User: The target is CipC1, concanamycin induced protein C, from the Fusarium incarnatum-equiseti species complex.

Target sequence: MAPFFDDDDYVAEAYDKVYMGSAADDNWSSELIGSAAAYEAGKAYVDHCGENGEPESEAKANEILAAYVGASVDRTIEVNGLDYIDGERAKYHGRQLVEQKLSEYGSQDGNW

Starting nanobody, numbered sequentially along the chain: EVQLVESGGGLVQAGGSLRLSCVASGIDLELTAMAWYRQPPGNERDWVATIFDDRIREADSVKGRFTVSRDNAKNTLYLQMNSLEPEDTATYYCWDRKHKIWGQGTLVTVSS

Computed backbone of the complex, before any changes:
């Protein structure tokens, strides 16, 4: 099954930045966290489809991706101590990215 | 109170190996993004690697030679350093990204 996002995609770069940081300063933003969450959600979605098959509709696929985005945002905020970040804005950003990408990605098994 | 204690540094010949430990108290490593940094003599601290949930990223300069791991039962972070080069000479620090706490450091000297 094709990867949801390519490794040279903007969101893949955002995901790598979440791991890179200086002791003195990190440029955390809702947009960075949301973009990184979108990348992670895309990988989790492909794994999900590999284990369970593709969902029966684009709406269901989007629902699964949105849940993965939410979980990724929440975990990133928790383990990095980022209570000052607007988590809902980050989730909205990431969910917009996966929704838009899902339109391009489409059904890989023809289920919709 | 969060406390990080590094150990395992020492003098080693080029091509050799060392394993560093960072014992944490006052935190739960499963819920905390952790990193290794190093400070070469007369230079600034450089990022070495980050462990974030079950994800690991290493700096390009150490990729393939250094491996980060975590033992949650012992609340200990490890850095396995192989194929050491004189340029790896530095004081190595563990860093708690969530609480912004440094360990005291452990010195690694790699002789040619």
């Amino acid at each position: 099954m094709a990867p949801f996002f390519d490794d040279d995609d903007y969101v893949a770069e955002a995901y790598d930045k979440v791991y890179m940081g200086s002791a003195a300063d990190d440029n955390w933003s809702s947009e960075l966290i949301g973009s990184a969450a979108a990348y992670e959600a895309g990988k989790a979605y492909v794994d999900h489809c590999g284990e369970n098959g593709e969902p029966e509709s684009e709406a269901k696929a989007n629902e699964i991706l949105a849940a993965y985005v939410g979980a990724s945002v929440d975990r990133t905020i928790e383990v990095n101590g980022l209570d000052y970040i607007d988590g809902e804005r980050a989730k909205y950003h990431g969910r917009q990215l996966v929704e838009q990408k899902l339109s391009e990605y489409g059904s890989q098994d023809g289920n919709w | 109170e969060v406390q990080l204690v590094e150990s395992g540094g020492g003098l080693v010949q080029a091509g050799g190996s060392l394993r560093l430990s960072c014992v944490a108290s006052g935190i739960d490593l499963e819920l905390t993004a952790m990193a290794w940094y190093r400070q070469p003599p007369g230079n600034e601290r450089d990022w070495v690697a980050t462990i974030f949930d079950d994800r690991i990223r290493e700096a390009d300069s150490v990729k393939g030679r250094f491996t980060v791991s975590r033992d949650n039962a012992k609340n200990t972070l490890y850095l396995q350093m192989n194929s050491l080069e004189p340029e790896d000479t530095a004081t190595y620090y563990c860093w708690d990204r969530k609480h912004k706490i440094w360990g005291q450091g452990t010195l690694v000297t790699v002789s040619s």

Model: All structures and binding effects here are model predictions, with no experiment behind them.

User: What happens if the binder's threonine 32 goes to tyrosine and phenylalanine 52 to isoleucine?

Model: Predicted binding is reduced, so the starting design remains the running best. The binder's Thr32, in CDR1, only grazes the target's Val79, while its Phe52, in CDR2, rests against target residues Val18, Tyr19, Thr76 and Val79. The mutant has no reliable bound structure. A bulky ring at 32 might crowd the interface, but the two mutations cannot be separated.

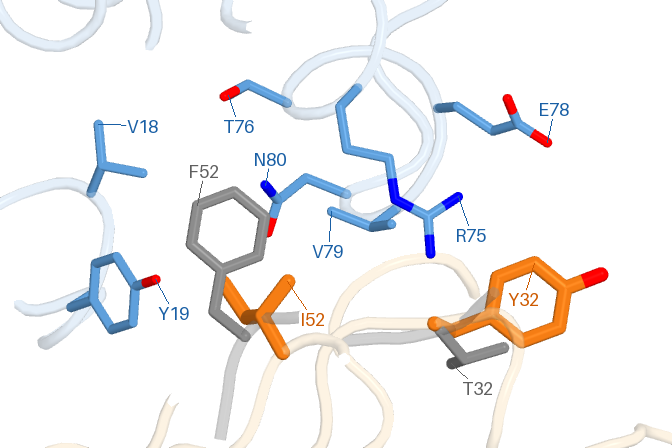
Threonine 32 to tyrosine and phenylalanine 52 to isoleucine near the target's Tyr19 and Val79, with old side chains gray, new ones orange and target residues blue. Throughout, dashed lines are the polar contacts of just the one model drawn; the text counts only contacts that most of the models share.

User: What about threonine 32 to valine, alanine 33 to proline and arginine 55 to histidine?

Model: Predicted affinity falls sharply. The binder's Ala33, in CDR1, sits against the target's Val79, and their backbones share a hydrogen bond. Arg55, in CDR2, leans on the target's Tyr19. The model cannot place this mutant with confidence. Proline is a suspect because it constrains the backbone, though the other mutations may contribute.

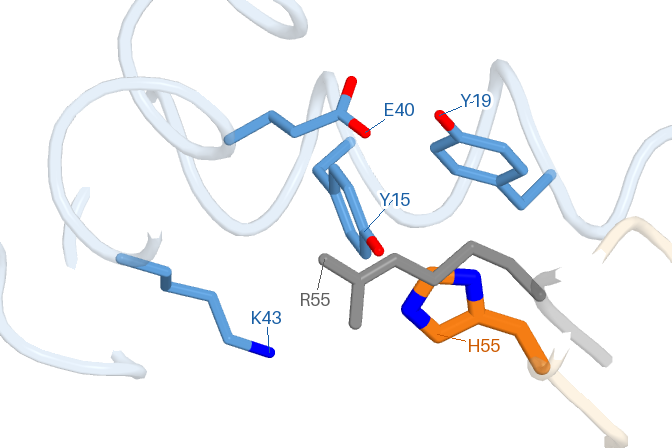
Arginine 55 to histidine, with the target's Tyr19 and Glu40.

User: And arginine 55 to lysine alone?

Model: Predicted binding is essentially unchanged, and the starting design stays. Lysine keeps the contact with the target's Tyr19 and adds a salt bridge to its Glu40. Meanwhile the binder's Phe52 loses its packing on the target's Val18, so gain and loss may cancel.

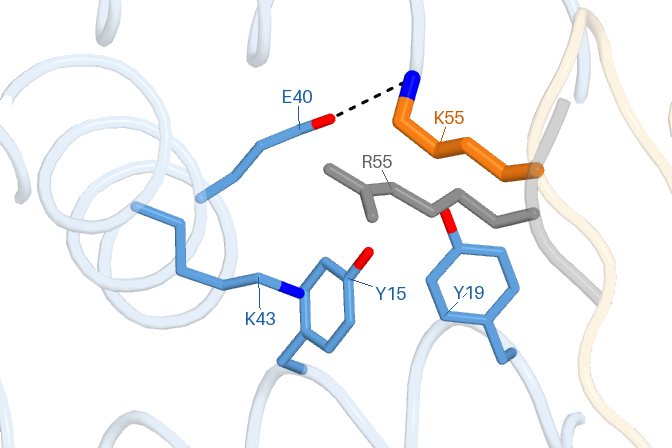
Arginine 55 to lysine, with the target's Tyr19 and Glu40.

User: How do leucine 31 to valine and alanine 33 to aspartate fare?

Model: They come out far behind in the prediction. The binder's Leu31, in CDR1, only brushes the target's Arg75, Glu78 and Val79, whereas Ala33 is in close contact with Val79. No dependable complex emerges. A charge pressed against that hydrophobic valine is plausibly costly, but aspartate is not tested alone.

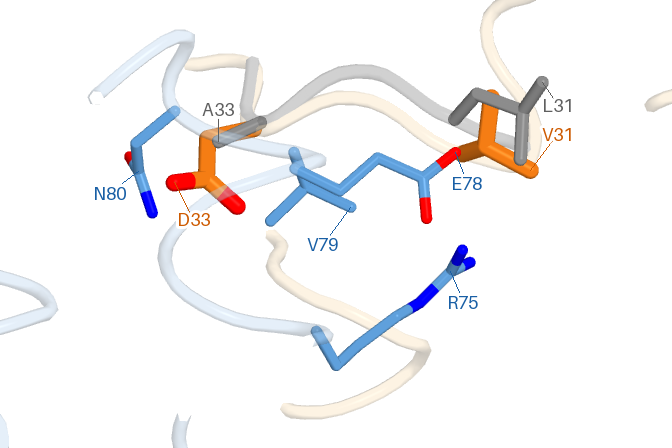
Leucine 31 to valine and alanine 33 to aspartate, overlaid on the earlier pose near the target's Glu78 and Val79.

User: Suppose phenylalanine 52 goes to tyrosine, lysine 98 to glutamine and lysine 100 to tyrosine?

Model: That is predicted to weaken binding greatly. In CDR3, the binder's Lys98 hydrogen-bonds to the backbone of the target's Glu78 and lies along Val79, Asn80 and Gly81, while Lys100 has no consistent partner. The mutant's placement is uncertain. Removing positive charges against an acidic target could hurt, as could adding a hydroxyl to the packed ring at 52.

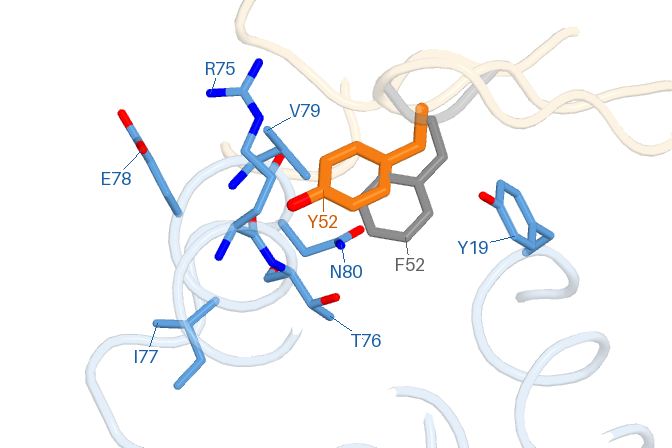
Phenylalanine 52 to tyrosine, overlaid on the earlier pose near the target's Tyr19, Thr76 and Val79.

User: What does arginine 97 to asparagine do?

Model: It is predicted to be strongly deleterious, and the starting design still leads. From CDR3, the binder's Arg97 hydrogen-bonds to the backbone of the target's Val18 and Tyr19 and rests on Trp28. With asparagine, no credible binding arrangement is found. The shorter, neutral side chain probably cannot reach that backbone or cover the tryptophan ring.

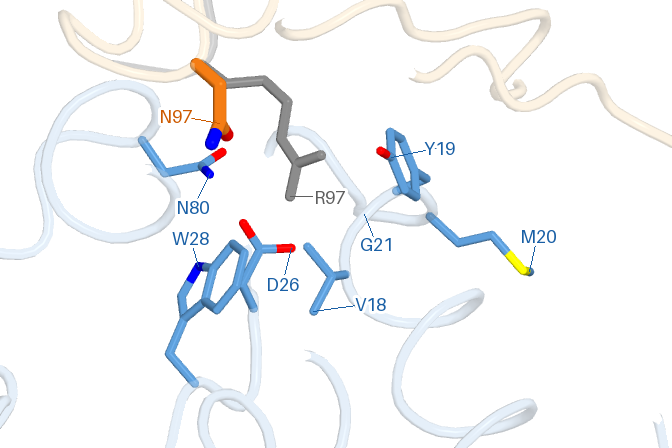
Arginine 97 to asparagine, overlaid on the earlier pose near the target's Val18, Tyr19 and Trp28.

User: What about glutamate 30 to arginine, phenylalanine 52 to isoleucine and isoleucine 56 to tryptophan?

Model: Predicted binding is improved, and this mutant becomes the running best, carrying all three mutations forward. In CDR1, Glu30 has a backbone hydrogen bond to the target's Arg75, while Arg30 makes no lasting contact here. Ile52 keeps only Tyr19 among phenylalanine's target partners. Trp56, in CDR2, skims Tyr19 where isoleucine had no regular contact, and the binder's Asp53 stops packing on Arg75 but keeps their salt bridge.

These contacts do not explain the gain. A more positive binder may suit the acidic target, but no mutation is isolated. Isoleucine at 52 is evidently tolerated here, which casts suspicion on Tyr32 in the first mutant.

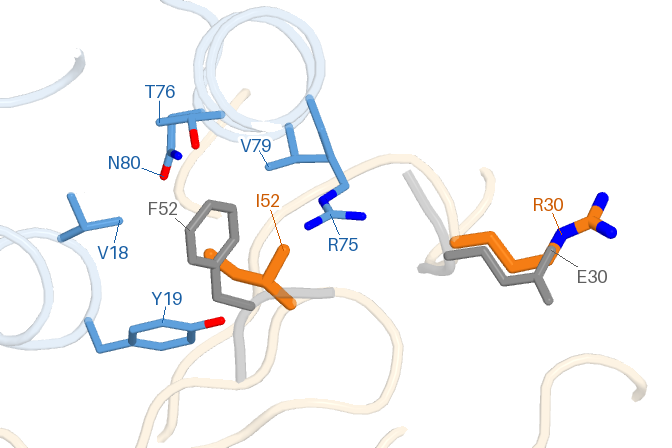
Glutamate 30 to arginine and phenylalanine 52 to isoleucine, with the target's Tyr19, Arg75 and Val79.

User: From there, what of isoleucine 52 to tyrosine and lysine 98 to alanine?

Model: Predicted affinity falls a long way. In the running best, Ile52 sits on the target's Tyr19, and Lys98 bonds to the backbone of Glu78 while lying against Val79 and Asn80. The mutant cannot be positioned reliably. Alanine lacks lysine's reach and charge, but Tyr52 again accompanies the loss of Lys98, so either could be responsible.

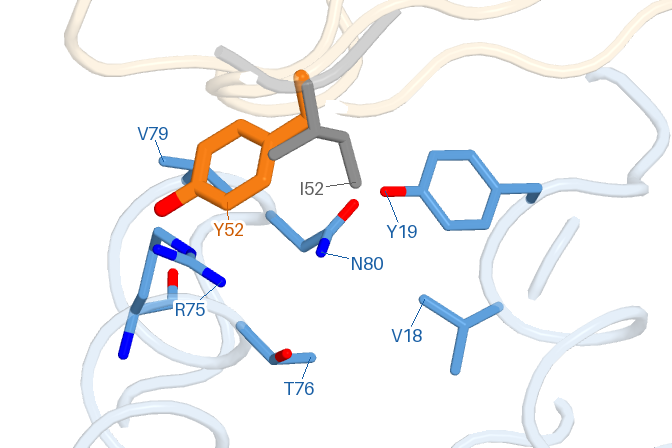
Isoleucine 52 to tyrosine, overlaid on the earlier pose near the target's Tyr19 and Val79.

User: And leucine 31 to valine, arginine 55 to asparagine and arginine 97 to valine?

Model: This mutant comes out well behind in the prediction, by a wide margin. In the running best, Arg55 hydrogen-bonds to the target's Tyr19 and pairs with Glu40, Arg97 reaches the Val18 backbone and Trp28, and Leu31 makes only glancing contacts. No trustworthy complex is modelled. Given the earlier asparagine result, losing Arg97 might be enough by itself.

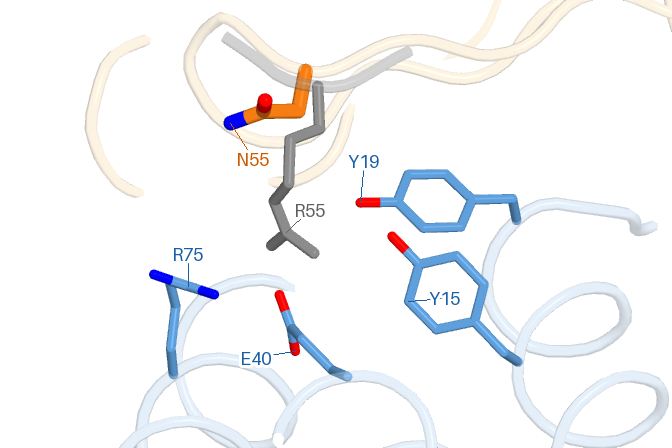
Arginine 55 to asparagine, overlaid on the earlier pose near the target's Tyr19 and Glu40.

User: What about threonine 32 to alanine?

Model: It is predicted to weaken binding, so Thr32 stays. Both side chains only graze the target's Val79, but in the mutant the binder's Lys98 no longer packs on that valine. Threonine may therefore help indirectly, by supporting the loops around it.

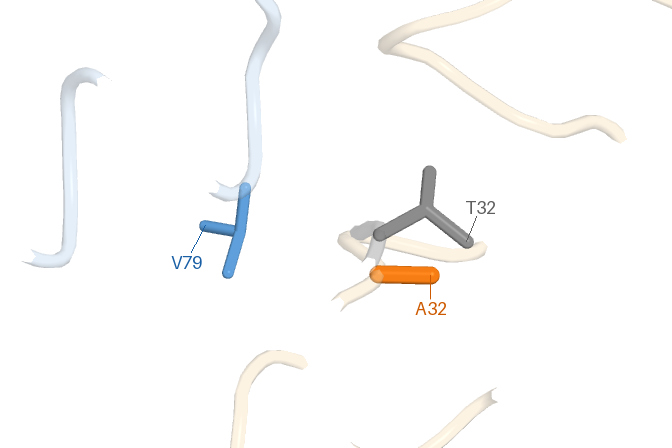
Threonine 32 to alanine, with the target's Val79.

User: And alanine 33 to proline by itself?

Model: Predicted binding is severely reduced. Ala33 provides packing and a backbone hydrogen bond to the target's Val79, and with proline the model settles on no convincing complex. Proline has no amide hydrogen to donate, and its ring restricts the chain, so it probably disrupts this close backbone pairing.

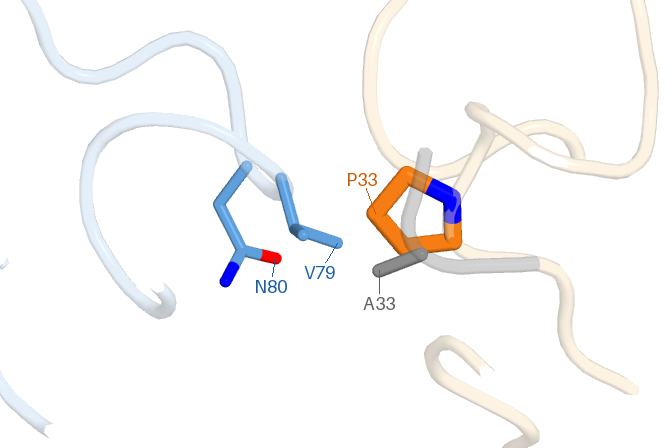
Alanine 33 to proline, with the target's Val79 and Asn80.

User: How about threonine 32 to phenylalanine with alanine 33 to serine?

Model: The pair is predicted to be highly deleterious. Both binder positions adjoin the target's Val79, and the mutant's binding geometry is unresolved. Serine could keep the backbone hydrogen bond, but it brings a hydroxyl to a hydrophobic contact, while phenylalanine adds considerable bulk. Either might spoil the fit.

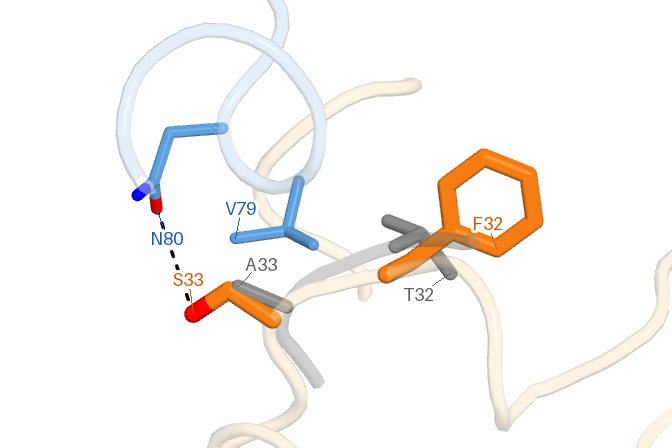
Threonine 32 to phenylalanine and alanine 33 to serine, with the target's Val79 and Asn80.

User: What happens with leucine 31 to phenylalanine and lysine 98 to asparagine?

Model: Predicted affinity falls steeply, and the running best is kept. Leu31 lightly touches the target's Glu78 and Val79, while Lys98 engages the same helix end more closely. No reliable placement is found for the mutant. Asparagine may be too short to stand in for lysine, although the new ring at 31 could also interfere.

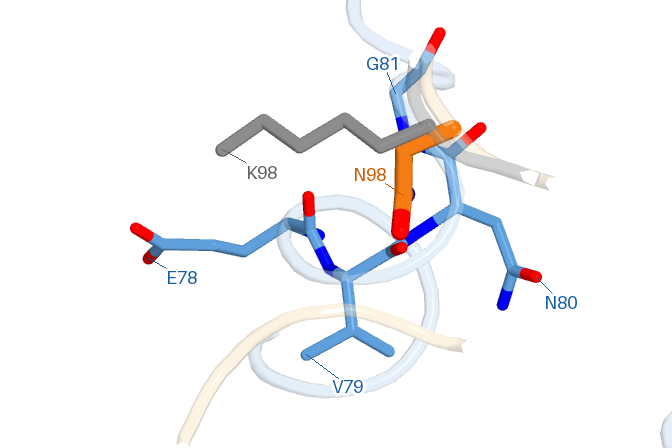
Lysine 98 to asparagine, overlaid on the earlier pose near the target's Glu78, Val79 and Asn80.

User: What about leucine 31 to isoleucine, aspartate 53 to glutamate and arginine 57 to threonine?

Model: They come out behind in the prediction. Ile31 now packs on the target's Glu78, and Glu53, in CDR2, keeps the salt bridge to Arg75 while adding packing there. Further along CDR2, Thr57 trades arginine's salt bridge to Asp16 and packing on Tyr19 for a hydrogen bond to the Tyr19 backbone. The binder's framework Trp47 also loses its hold on Tyr19. The losses around Asp16 and Tyr19 may outweigh the gains.

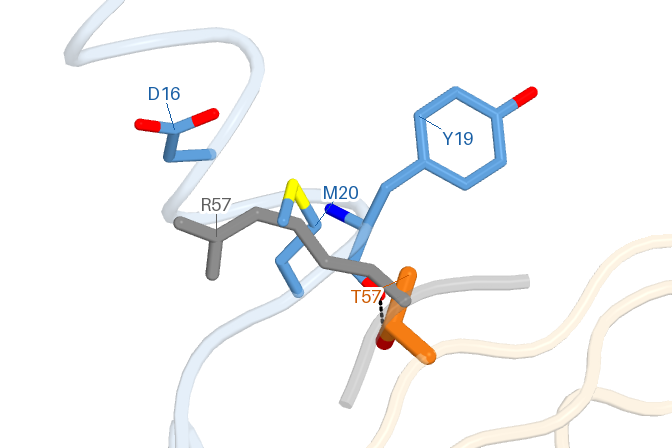
Arginine 57 to threonine, with the target's Asp16, Tyr19 and Met20.

User: And arginine 57 to proline with arginine 97 to asparagine?

Model: That is predicted to weaken binding drastically. It removes the side chain pairing with the target's Asp16 and the one reaching Val18 and Trp28, and no confident complex remains. Asn97 alone already carries a large predicted cost, so this says little about proline at 57.

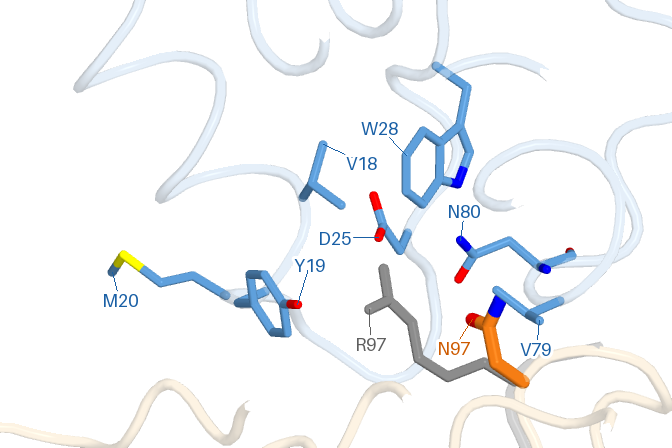
Arginine 97 to asparagine, overlaid on the earlier pose near the target's Val18 and Trp28.

User: What do arginine 55 to lysine and tryptophan 95 to phenylalanine do?

Model: Predicted affinity rises, and both mutations enter the running best. Lys55 keeps the salt bridge to the target's Glu40 but drops arginine's hydrogen bond to Tyr19. In CDR3, Phe95 rests on the target's Ala23, as tryptophan did. The binder's Lys100 gains a salt bridge to Asp25 and a hydrogen bond to the Asn80 backbone.

Perhaps the smaller ring lets CDR3 settle differently. Lys55 alone is neutral in the earlier prediction, but that is on a different background, so Phe95 cannot take sole credit.

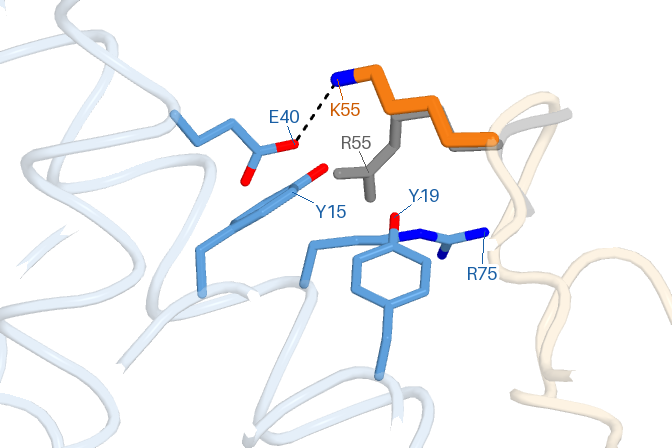
Arginine 55 to lysine, with the target's Tyr19 and Glu40.

User: What about leucine 31 to aspartate?

Model: It is predicted to be beneficial, and Asp31 joins the running best. Leucine brushes the target's Arg75, Glu78 and Val79, while aspartate brushes only Val79. No new bond accounts for the gain. A polar residue may simply suit a position with so little packing.

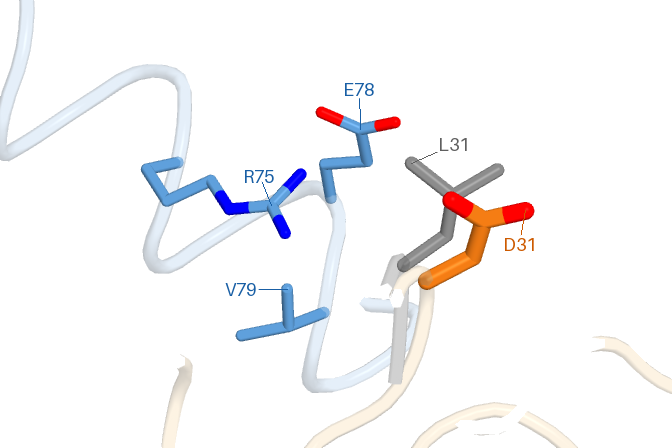
Leucine 31 to aspartate, with the target's Arg75, Glu78 and Val79.

User: And aspartate 53 to glutamate with arginine 57 to asparagine?

Model: Predicted binding is greatly reduced, and neither mutation is kept. Glu53 again preserves the salt bridge to the target's Arg75 and adds packing. Asn57 still touches Tyr19, but loses arginine's contact with Tyr15 and its salt bridge to Asp16. As with threonine, losing that charge pair is the likelier cause, though Glu53 is never tested alone.

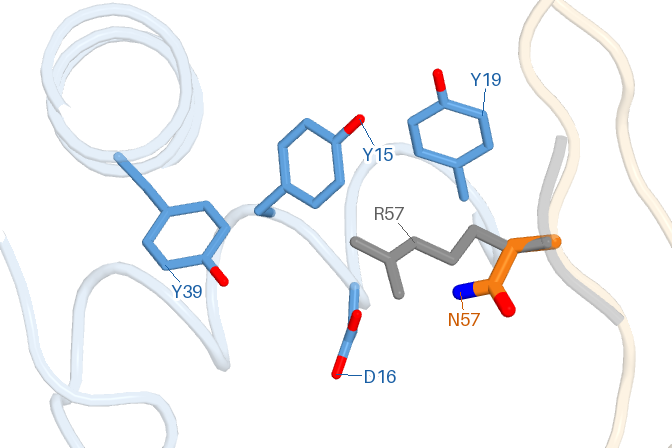
Arginine 57 to asparagine, with the target's Tyr15, Asp16 and Tyr19.

User: What does alanine 33 to proline do on this background?

Model: It comes out far behind in the prediction, leaving the running best in place. Ala33 still packs on the target's Val79 and bonds to its backbone, and proline again leaves the complex undefined. The intervening mutations apparently do not make that pairing dispensable.

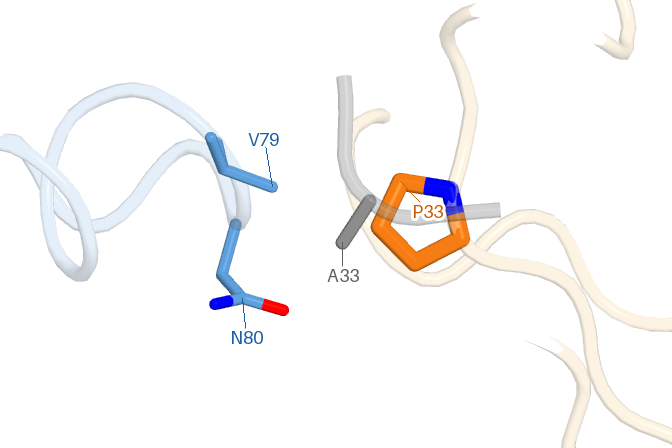
Alanine 33 to proline, with the target's Val79 and Asn80.

User: Which design is best overall?

Model: It is the one carrying Arg30, Asp31, Ile52, Lys55, Trp56 and Phe95. Its predicted binding is far stronger than the starting design's, and its interface is modelled with confidence.

Final sequence: EVQLVESGGGLVQAGGSLRLSCVASGIDLRDTAMAWYRQPPGNERDWVATIIDDKWREADSVKGRFTVSRDNAKNTLYLQMNSLEPEDTATYYCFDRKHKIWGQGTLVTVSS

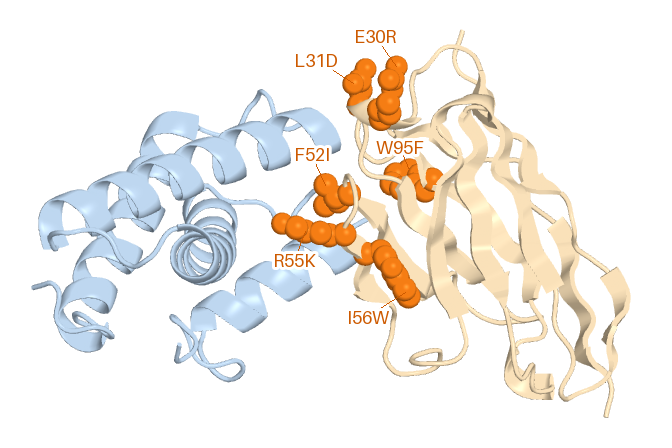
The whole final complex, with the target pale blue, the binder pale orange and side chains that differ from the start as orange spheres.

User: So what does this target want from a binder?

Model: The predictions favor a binder that grips the target's helices at Tyr19 and Val79. Binder residues Trp47, Thr50, Ile52 and Arg57 gather around Tyr19, offering packing and, from Thr50, a hydrogen bond to its backbone. At Val79 they favor a small alanine at 33 with its backbone free to pair, threonine beside it, and the long side chain of Lys98. The single mutations argue most clearly for keeping Ala33 and Arg97, which in the final model bonds to the backbone of the target's Val18 and Tyr19 and to Asn80.

Around that core, the favored design matches charges: the binder's Arg57 with the target's Asp16, Lys55 with Glu40, Lys100 with Asp25, and Asp53 with Arg75. Its aromatic Phe95 and framework Trp102 cover the target's Ala23. Position 30 bonds to Arg75 through its backbone, and the lightly engaged position 31 does better in the prediction with aspartate than with leucine.

The predictions disfavor proline at 33, asparagine at 97 and alanine at 32. Aromatic rings at 32, polar residues at 33, tyrosine at 52 and uncharged replacements at 57 or 98 also look unfavorable, though that evidence comes only from combined mutations.